# Mutating a nanobody against a Microbacteriaceae ATP-binding protein

The site on this ATP-binding protein from Microbacteriaceae posed a mixed chemical problem. Helices bearing nonpolar side chains lay among charged residues and beside a strand, so a binder had to bury hydrophobic surface while satisfying the polar groups around it. All structures and outcomes here were computed, with nothing measured in a laboratory.

Target sequence: MSAARTEFDVPATVESLDVVQDRFAVWWDALGIDDVRLRFGLETALAEIAANIVEHTRRTDREAGRGYTVVLDATADELVAVLTDNGRPADVDLRAVTMADVDEESGRGLALAIAALDRLEHRHEDGHNIWTLACSR

Starting nanobody sequence: QVQLVESGGGLVQAGGSLRLSCAASGSISIIIGEGWYRQAPGKQRELVATIILSGSTVYADSVKGRFTISRDNAKNTVYLQMNSLKPEDTAVYYCRHLIQTGSTMRAYWGQGTQVTVSS

Folding the sequences together gives this model.
Amino acid sequence: MSAARTEFDVPATVESLDVVQDRFAVWWDALGIDDVRLRFGLETALAEIAANIVEHTRRTDREAGRGYTVVLDATADELVAVLTDNGRPADVDLRAVTMADVDEESGRGLALAIAALDRLEHRHEDGHNIWTLACSR
Amino acid sequence: QVQLVESGGGLVQAGGSLRLSCAASGSISIIIGEGWYRQAPGKQRELVATIILSGSTVYADSVKGRFTISRDNAKNTVYLQMNSLKPEDTAVYYCRHLIQTGSTMRAYWGQGTQVTVSS
Repeated sequence: MSAARTEFDVPATVESLDVVQDRFAVWWDALGIDDVRLRFGLETALAEIAANIVEHTRRTDREAGRGYTVVLDATADELVAVLTDNGRPADVDLRAVTMADVDEESGRGLALAIAALDRLEHRHEDGHNIWTLACSR
Repeated sequence: QVQLVESGGGLVQAGGSLRLSCAASGSISIIIGEGWYRQAPGKQRELVATIILSGSTVYADSVKGRFTISRDNAKNTVYLQMNSLKPEDTAVYYCRHLIQTGSTMRAYWGQGTQVTVSS
């Protein structure tokens, strides 16, 4: 049973990253979950994947007509984010989420993202890259 | 298949110390992060400590300064050194690894080890 689901489309641009963050915040607040670390971990993982989509698109395609869809879905047991783009097949290094050479605050955020995730996967099907992030709630 | 086996739990008096170990075996590709969680009776499982490839760590506020996570990559083993134990630390402790295989990362969990801290 799905407790809450939202879906939205954004262009694959740096400006759209703020939209994703804002829509995540609205969705999260509606769930009534009192778990600051889980929120931060999932939000950070989502932001990293969205940023990777934007960077991949900028490096390999012109931005015209490129975008991605974000689905945020919460059930009784699980929080799931699915990001689907229409770009060329990504050779995304999933370790990029984990290998940042960053200051202490960014490293703590990444550690929380990794601690929150039960599953992170990427595939390319039918002209779409599909990223799935899942966390237990 | 990946198997995680915890050891080092038991009964200890308040103020004492324990060292938990979690050995990983099986078809292990890339371990992205390792961690310890705990679940006390009637409560939800909570993060205790995690360490990722870069060496970055996070601890629960309730254990900072008392618990230390570390790893021995040669033995595929992660440790939790627990000092100055309190009755509130009583819980089943689970180790967890996030492991990448191909284009998928998945969490694997141990069976849990009981830690009981008596006053």

Numbering is sequential along each chain and follows no antibody scheme. Initially, the binder's CDR1 and CDR2 loops lay against the target's helices, and CDR3 paired with the target strand from Asp118 to His122. Each trial mutated the best design so far, called the incumbent.

## 1. I30S+S54N+M105A

With I30S+S54N+M105A, the predicted interaction was reinforced. In CDR2, binder Ser54 had only grazed the target, whereas Asn54 packed against target Thr98 and Met99 and hydrogen-bonded to the backbone of Thr98 and Ala100. Binder Ser30 largely withdrew from target Arg95. Binder Ala105 gave up methionine's packing but kept the main-chain bond to target Leu120. The new CDR2 contacts may have outweighed these losses, although no mutation was isolated. All three were carried forward.

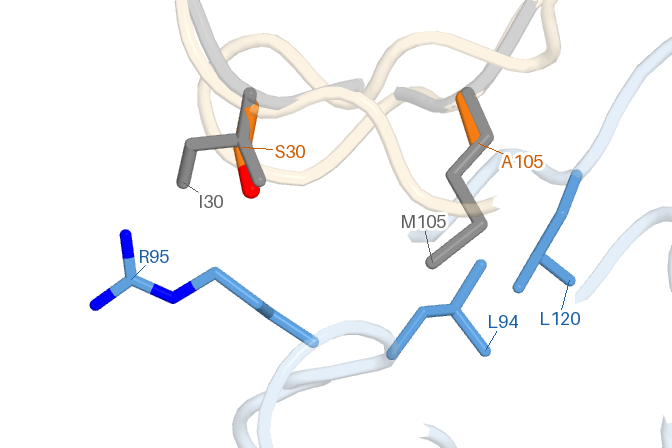
M105A and I30S near target Leu94, Arg95 and Leu120, with old side chains gray, new ones orange and target residues blue. In every panel, a dashed line is a polar contact in that particular model; a bond that most other predictions lack is treated as absent in the text.

## 2. R96Y+L98H

Introduced into the incumbent, R96Y+L98H produced a large loss in predicted binding. In CDR3, binder Arg96 had hydrogen-bonded to the backbone of target Ile114, Ala115 and Leu117, where a helix ends. Tyr96 merely packed on Ala115. Binder His98 still touched Ile114 and bonded to the Leu117 backbone, but probably could not replace arginine, whose guanidinium suits a cluster of carbonyl oxygens.

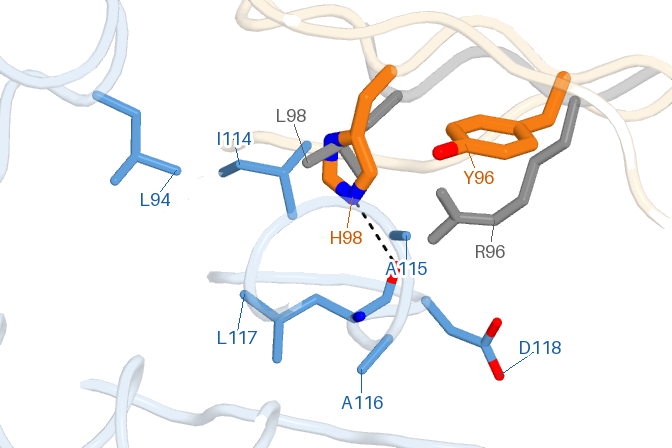
R96Y and L98H beside target Ile114, Ala115, Leu117 and Asp118.

## 3. S30G+S103I+R106V

Judged against the incumbent, the modelled hold of S30G+S103I+R106V was looser. Binder Val106 could not form the salt bridge that Arg106 had made with target Glu121. Binder Ile103 packed on Glu121 and kept its main-chain pairing with target His122, but lost serine's additional bond there. Binder Gly30, like serine, scarcely reached the target. Trading polar contacts for hydrophobic bulk may have suited this charged strand poorly.

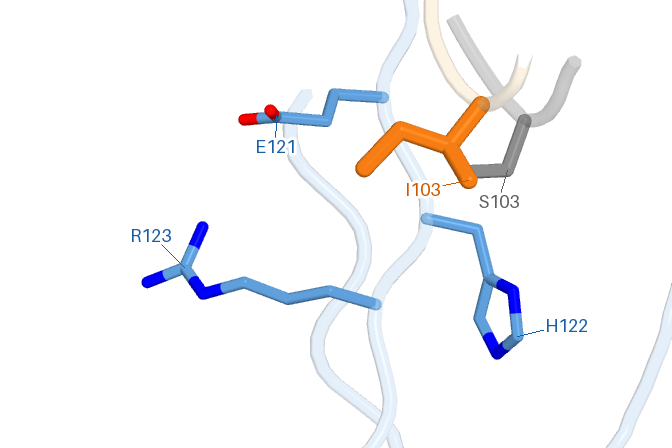
S103I next to target Glu121, His122 and Arg123.

## 4. N54W+A105T+A107M

For the complex, N54W+A105T+A107M was predicted to reduce affinity sharply, and no reliable binding geometry emerged. In the incumbent, binder Asn54 had bonded to target Thr98, while binder Ala105 and Ala107 had paired with the backbone of target Leu120 and Asp118. Larger side chains might have crowded these close approaches, but the cause could not be assigned.

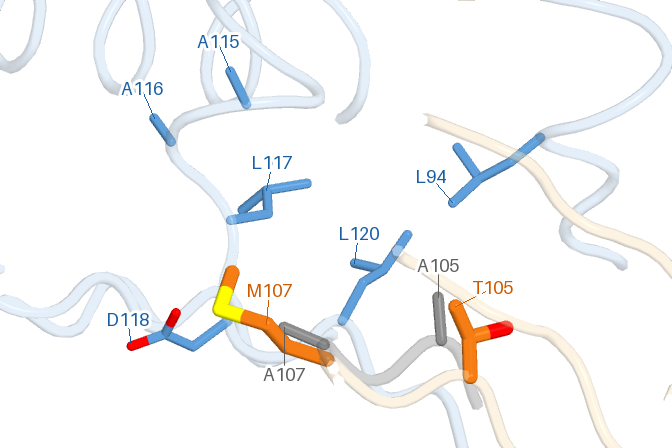
A107M and A105T overlaid on the incumbent's pose, near target Leu94, Asp118 and Leu120.

## 5. Y59W+T104D

Y59W+T104D strengthened the computed interaction. Binder Trp59 retained tyrosine's main-chain bond to target Arg37. In CDR3, binder Asp104 packed on target Glu121 as threonine had, and added a hydrogen bond to the His122 backbone, while binder Ser103 lost its pairing with that residue. A carboxylate accepts backbone hydrogen bonds well, which may have helped, but the two effects were not separated. Both mutations entered the incumbent.

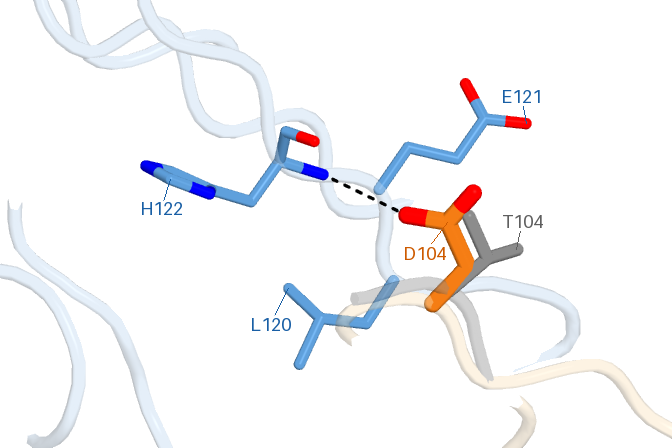
T104D alongside target Leu120, Glu121 and His122.

## 6. I32L+S56G

Adding I32L+S56G to the incumbent brought a predicted loss in binding. In CDR1, binder Ile32 had spanned target Leu94, Arg95, Thr98 and Ile114, whereas Leu32 reached only Leu94 and Arg95. Binder Gly56 gave up serine's packing on target Gly107. Leucine is as large as isoleucine, so shape may have mattered at position 32, though the loss at position 56 could also have contributed.

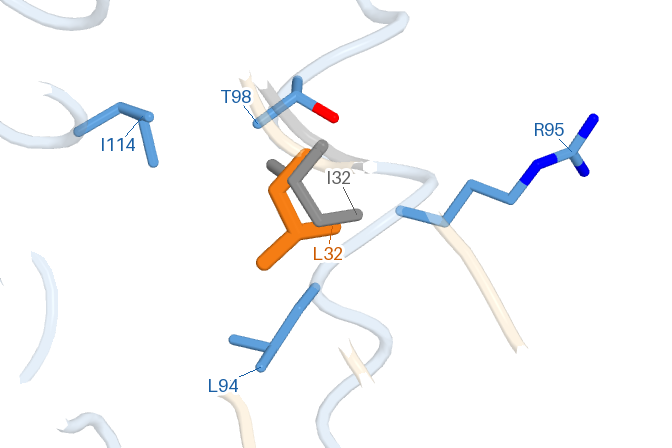
I32L among target Leu94, Arg95, Thr98 and Ile114.

## 7. I52V+N54S+D104T

Relative to the incumbent, I52V+N54S+D104T was predicted to hold the target far more loosely. Binder Val52, a carbon shorter than isoleucine, kept target Ala111 and Ile114 but lost Thr98 and Leu110. Binder Ser54 fell away from Thr98, and binder Thr104 lacked the bond to target His122. Binder Trp59 and Asp61 also lost their links to target Arg37, suggesting that the disturbance had spread across the interface.

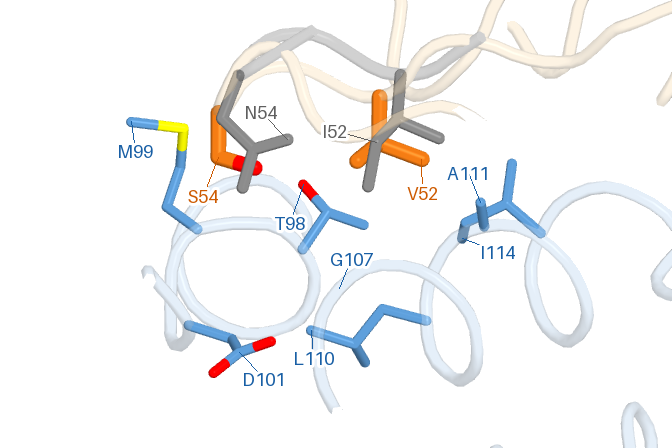
I52V and N54S facing target Thr98, Met99, Leu110, Ala111 and Ile114.

## 8. S56M+L98H

S56M+L98H was an affinity-reducing change in the modelled complex, although both residues gained contacts. Binder Met56 reached target Glu104 as well as Gly107. Binder His98 added packing on target Ala115 and bonds to the Ile114 and Leu117 backbone. However, binder Ile32 lost target Thr98 and Ile114, and binder Arg96 lost its bond to Ile114. Both histidine variants had separated Ile32 from Ile114, hinting that this polar ring disturbed its neighbors.

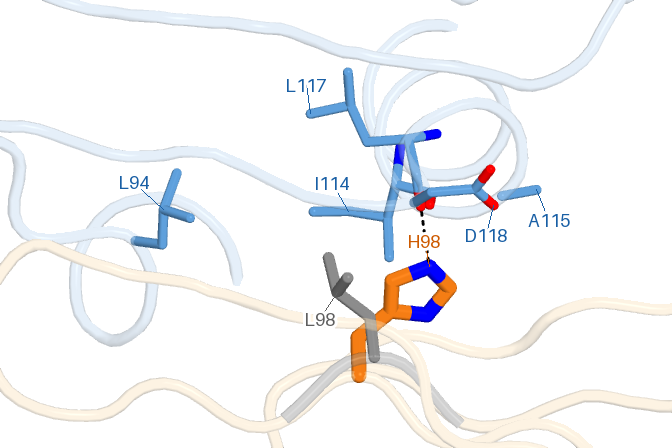
L98H near target Ile114, Ala115 and Leu117.

## 9. I32F

Due to I32F alone, the predicted interaction was undermined. Binder Phe32 still packed on target Leu94, Arg95 and Ile114 but missed Thr98, and binder Gln100 lost its packing and backbone bond with Leu94. The flat ring apparently fitted less well than branched isoleucine. A new salt bridge between binder Arg96 and target Asp118 did not compensate.

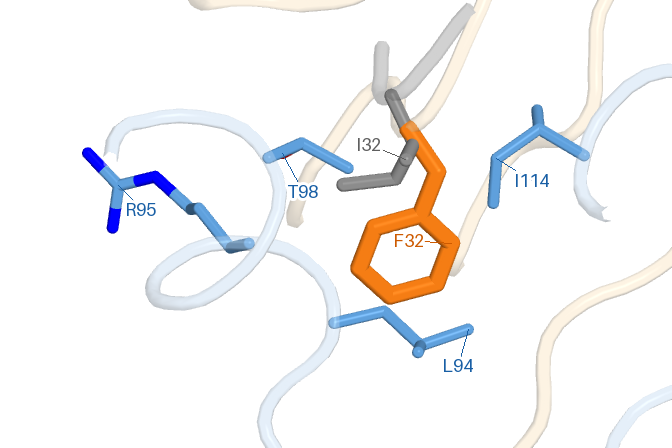
I32F against target Leu94, Arg95, Thr98 and Ile114.

## 10. T50F

Introduced into the incumbent, T50F produced no net change in computed binding. In CDR2, binder Thr50 had packed on target Ala115, and Phe50 extended to Ile114 too. Meanwhile, binder Leu47 and Arg96 lost their packing on Ala115, and Arg96 exchanged its Ile114 bond for the Asp118 salt bridge. The ring seemed to gain surface at its neighbors' expense, and it was not retained.

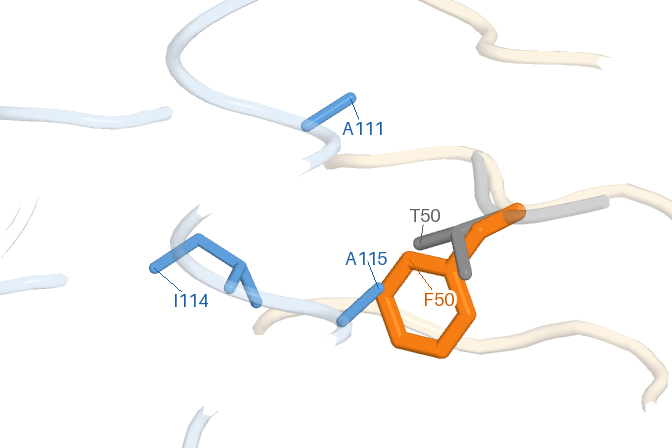
T50F over target Ala111, Ile114 and Ala115.

## 11. N54S+S103G

Judged against the incumbent, the predicted hold of N54S+S103G was neither firmer nor looser. This time binder Ser54 kept the hydrogen bonding to target Thr98 and the packing on Met99, though not the bond to Ala100. Binder position 103 remained peripheral. Asparagine thus appeared dispensable here, and N54S alone was unlikely to explain the loss in trial 7. The incumbent stood.

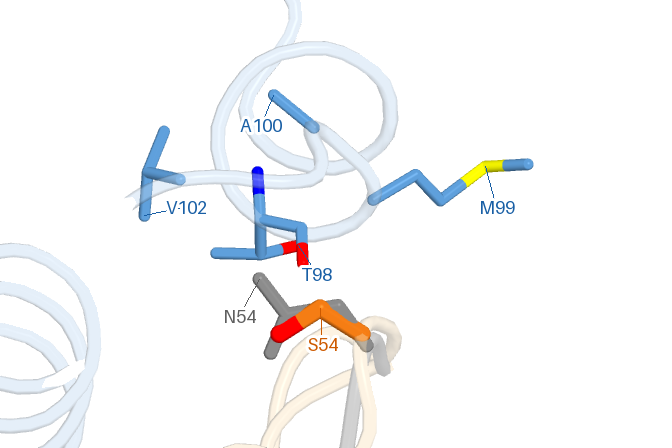
N54S beside target Thr98, Met99, Ala100 and Val102.

## 12. L53I+R96P

L53I+R96P was computed to be strongly affinity-reducing, and the variant could not be placed on the target with confidence. Binder Leu53 had packed on target Arg95, Thr98 and Met99, where isoleucine would branch differently. Proline could supply none of binder Arg96's hydrogen bonds and might distort its strand. That seemed the likelier cause, consistent with trial 2, although neither mutation was tested alone.

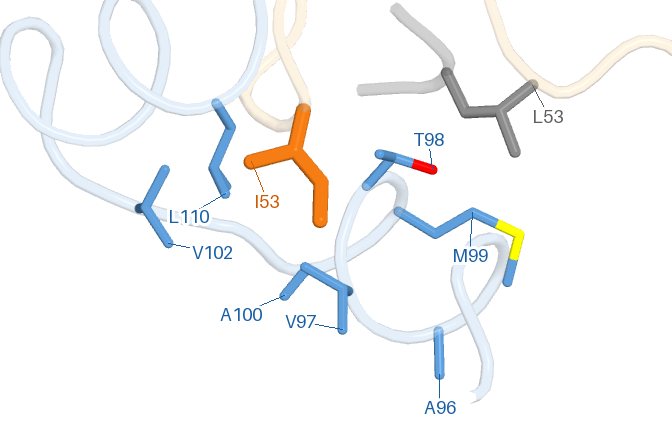
L53I overlaid on the incumbent's pose, near target Thr98, Met99 and Leu110.

## 13. L98F

Due to L98F, the modelled interaction was reinforced. Binder Leu98 had packed only on target Ile114, whereas Phe98 also reached Leu117 and Arg119, spanning helix and strand. Binder Arg106 exchanged its salt bridge with target Glu121 for packing on Arg119. Unlike histidine, the larger, nonpolar ring preserved Ile32's contacts and apparently filled available space. This single mutation earned the gain and was carried forward.

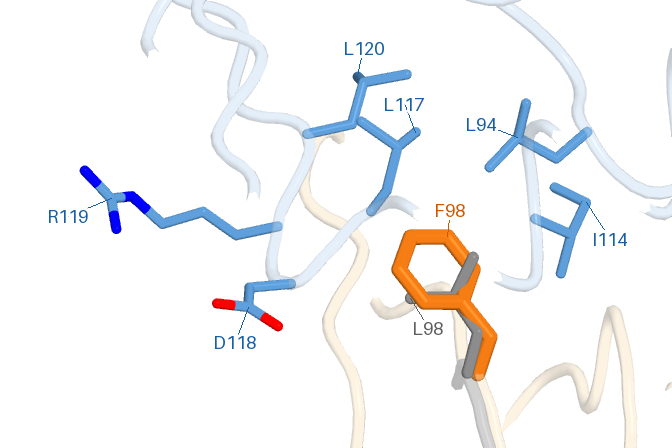
L98F between target Ile114, Leu117 and Arg119.

## 14. I32Y+N54L+D104I

In the incumbent background, I32Y+N54L+D104I produced a large predicted loss in binding. Binder Tyr32 bonded to the backbone of target Arg95 but lost Ile114. Binder Leu54 retained only packing on target Met99, and binder Ile104 traded the His122 bond for packing on target Arg119. Nonpolar side chains at positions 54 and 104 probably left target backbone groups unsatisfied, though the blame could not be divided.

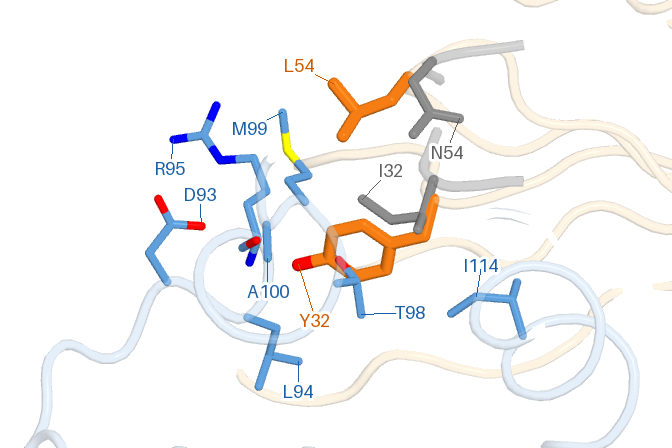
I32Y and N54L near target Leu94, Arg95, Thr98, Met99 and Ile114.

## 15. T50N+Q100E+R106G

Against the incumbent, the computed hold of T50N+Q100E+R106G was far looser, and no trustworthy arrangement was obtained. Binder Gln100 had hydrogen-bonded to the backbone of target Val92 and Leu94, and glutamate lacks its amide donor. Binder Asn50 would put a more polar group against target Ala115, and binder Gly106 would forfeit packing on target Arg119. Any of these could have contributed.

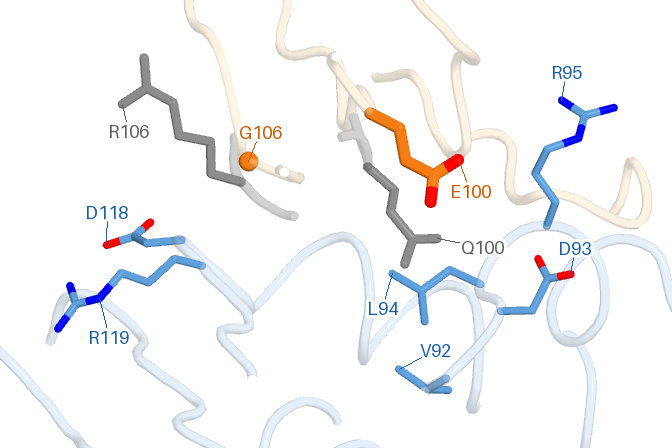
Q100E and R106G overlaid on the incumbent's pose, near target Val92, Leu94 and Arg119.

## The resulting design

The best design came from trial 13 and carried I30S+S54N+Y59W+L98F+T104D+M105A. It was predicted to bind far better than the starting nanobody, with a confidently modelled interface.

Final sequence: QVQLVESGGGLVQAGGSLRLSCAASGSISSIIGEGWYRQAPGKQRELVATIILNGSTVWADSVKGRFTISRDNAKNTVYLQMNSLKPEDTAVYYCRHFIQTGSDARAYWGQGTQVTVSS

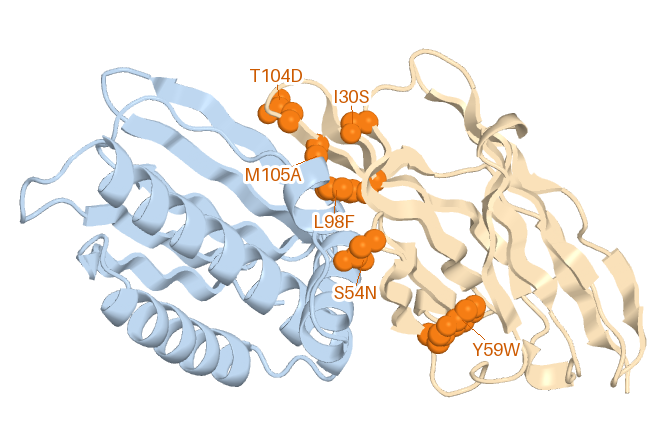
The final complex, with the target pale blue, the binder pale orange and side chains differing from the start as orange spheres.

## What the predictions favored

The predictions favored closely fitted nonpolar side chains over the target surface formed by Leu94, Thr98, Met99, Leu110, Ile114 and Ala115. Binder Ile32, Ile52 and Leu53 covered much of it, and Phe98 extended the packing toward the strand. The clearest evidence, from single mutations, supported isoleucine at position 32 and phenylalanine at 98.

Around this patch, the predictions favored hydrogen bonds to the target's backbone. The binder supplied arginine at position 96 for the helix end, a small polar residue at 54 for Thr98, glutamine at 100 for Val92 and Leu94, and aspartate at 104 for His122. Alanines at 105 and 107 paired with the strand, and binder Asp61 formed a salt bridge with target Arg37. These preferences were less certain, resting on combined mutations or on contacts alone.

Changes to avoid, by the same predictions, included aromatic rings at binder position 32, histidine at 98, removal of Arg96, and large hydrophobic residues at 54 or 104. Extra contacts generally brought no predicted benefit when neighboring residues lost theirs.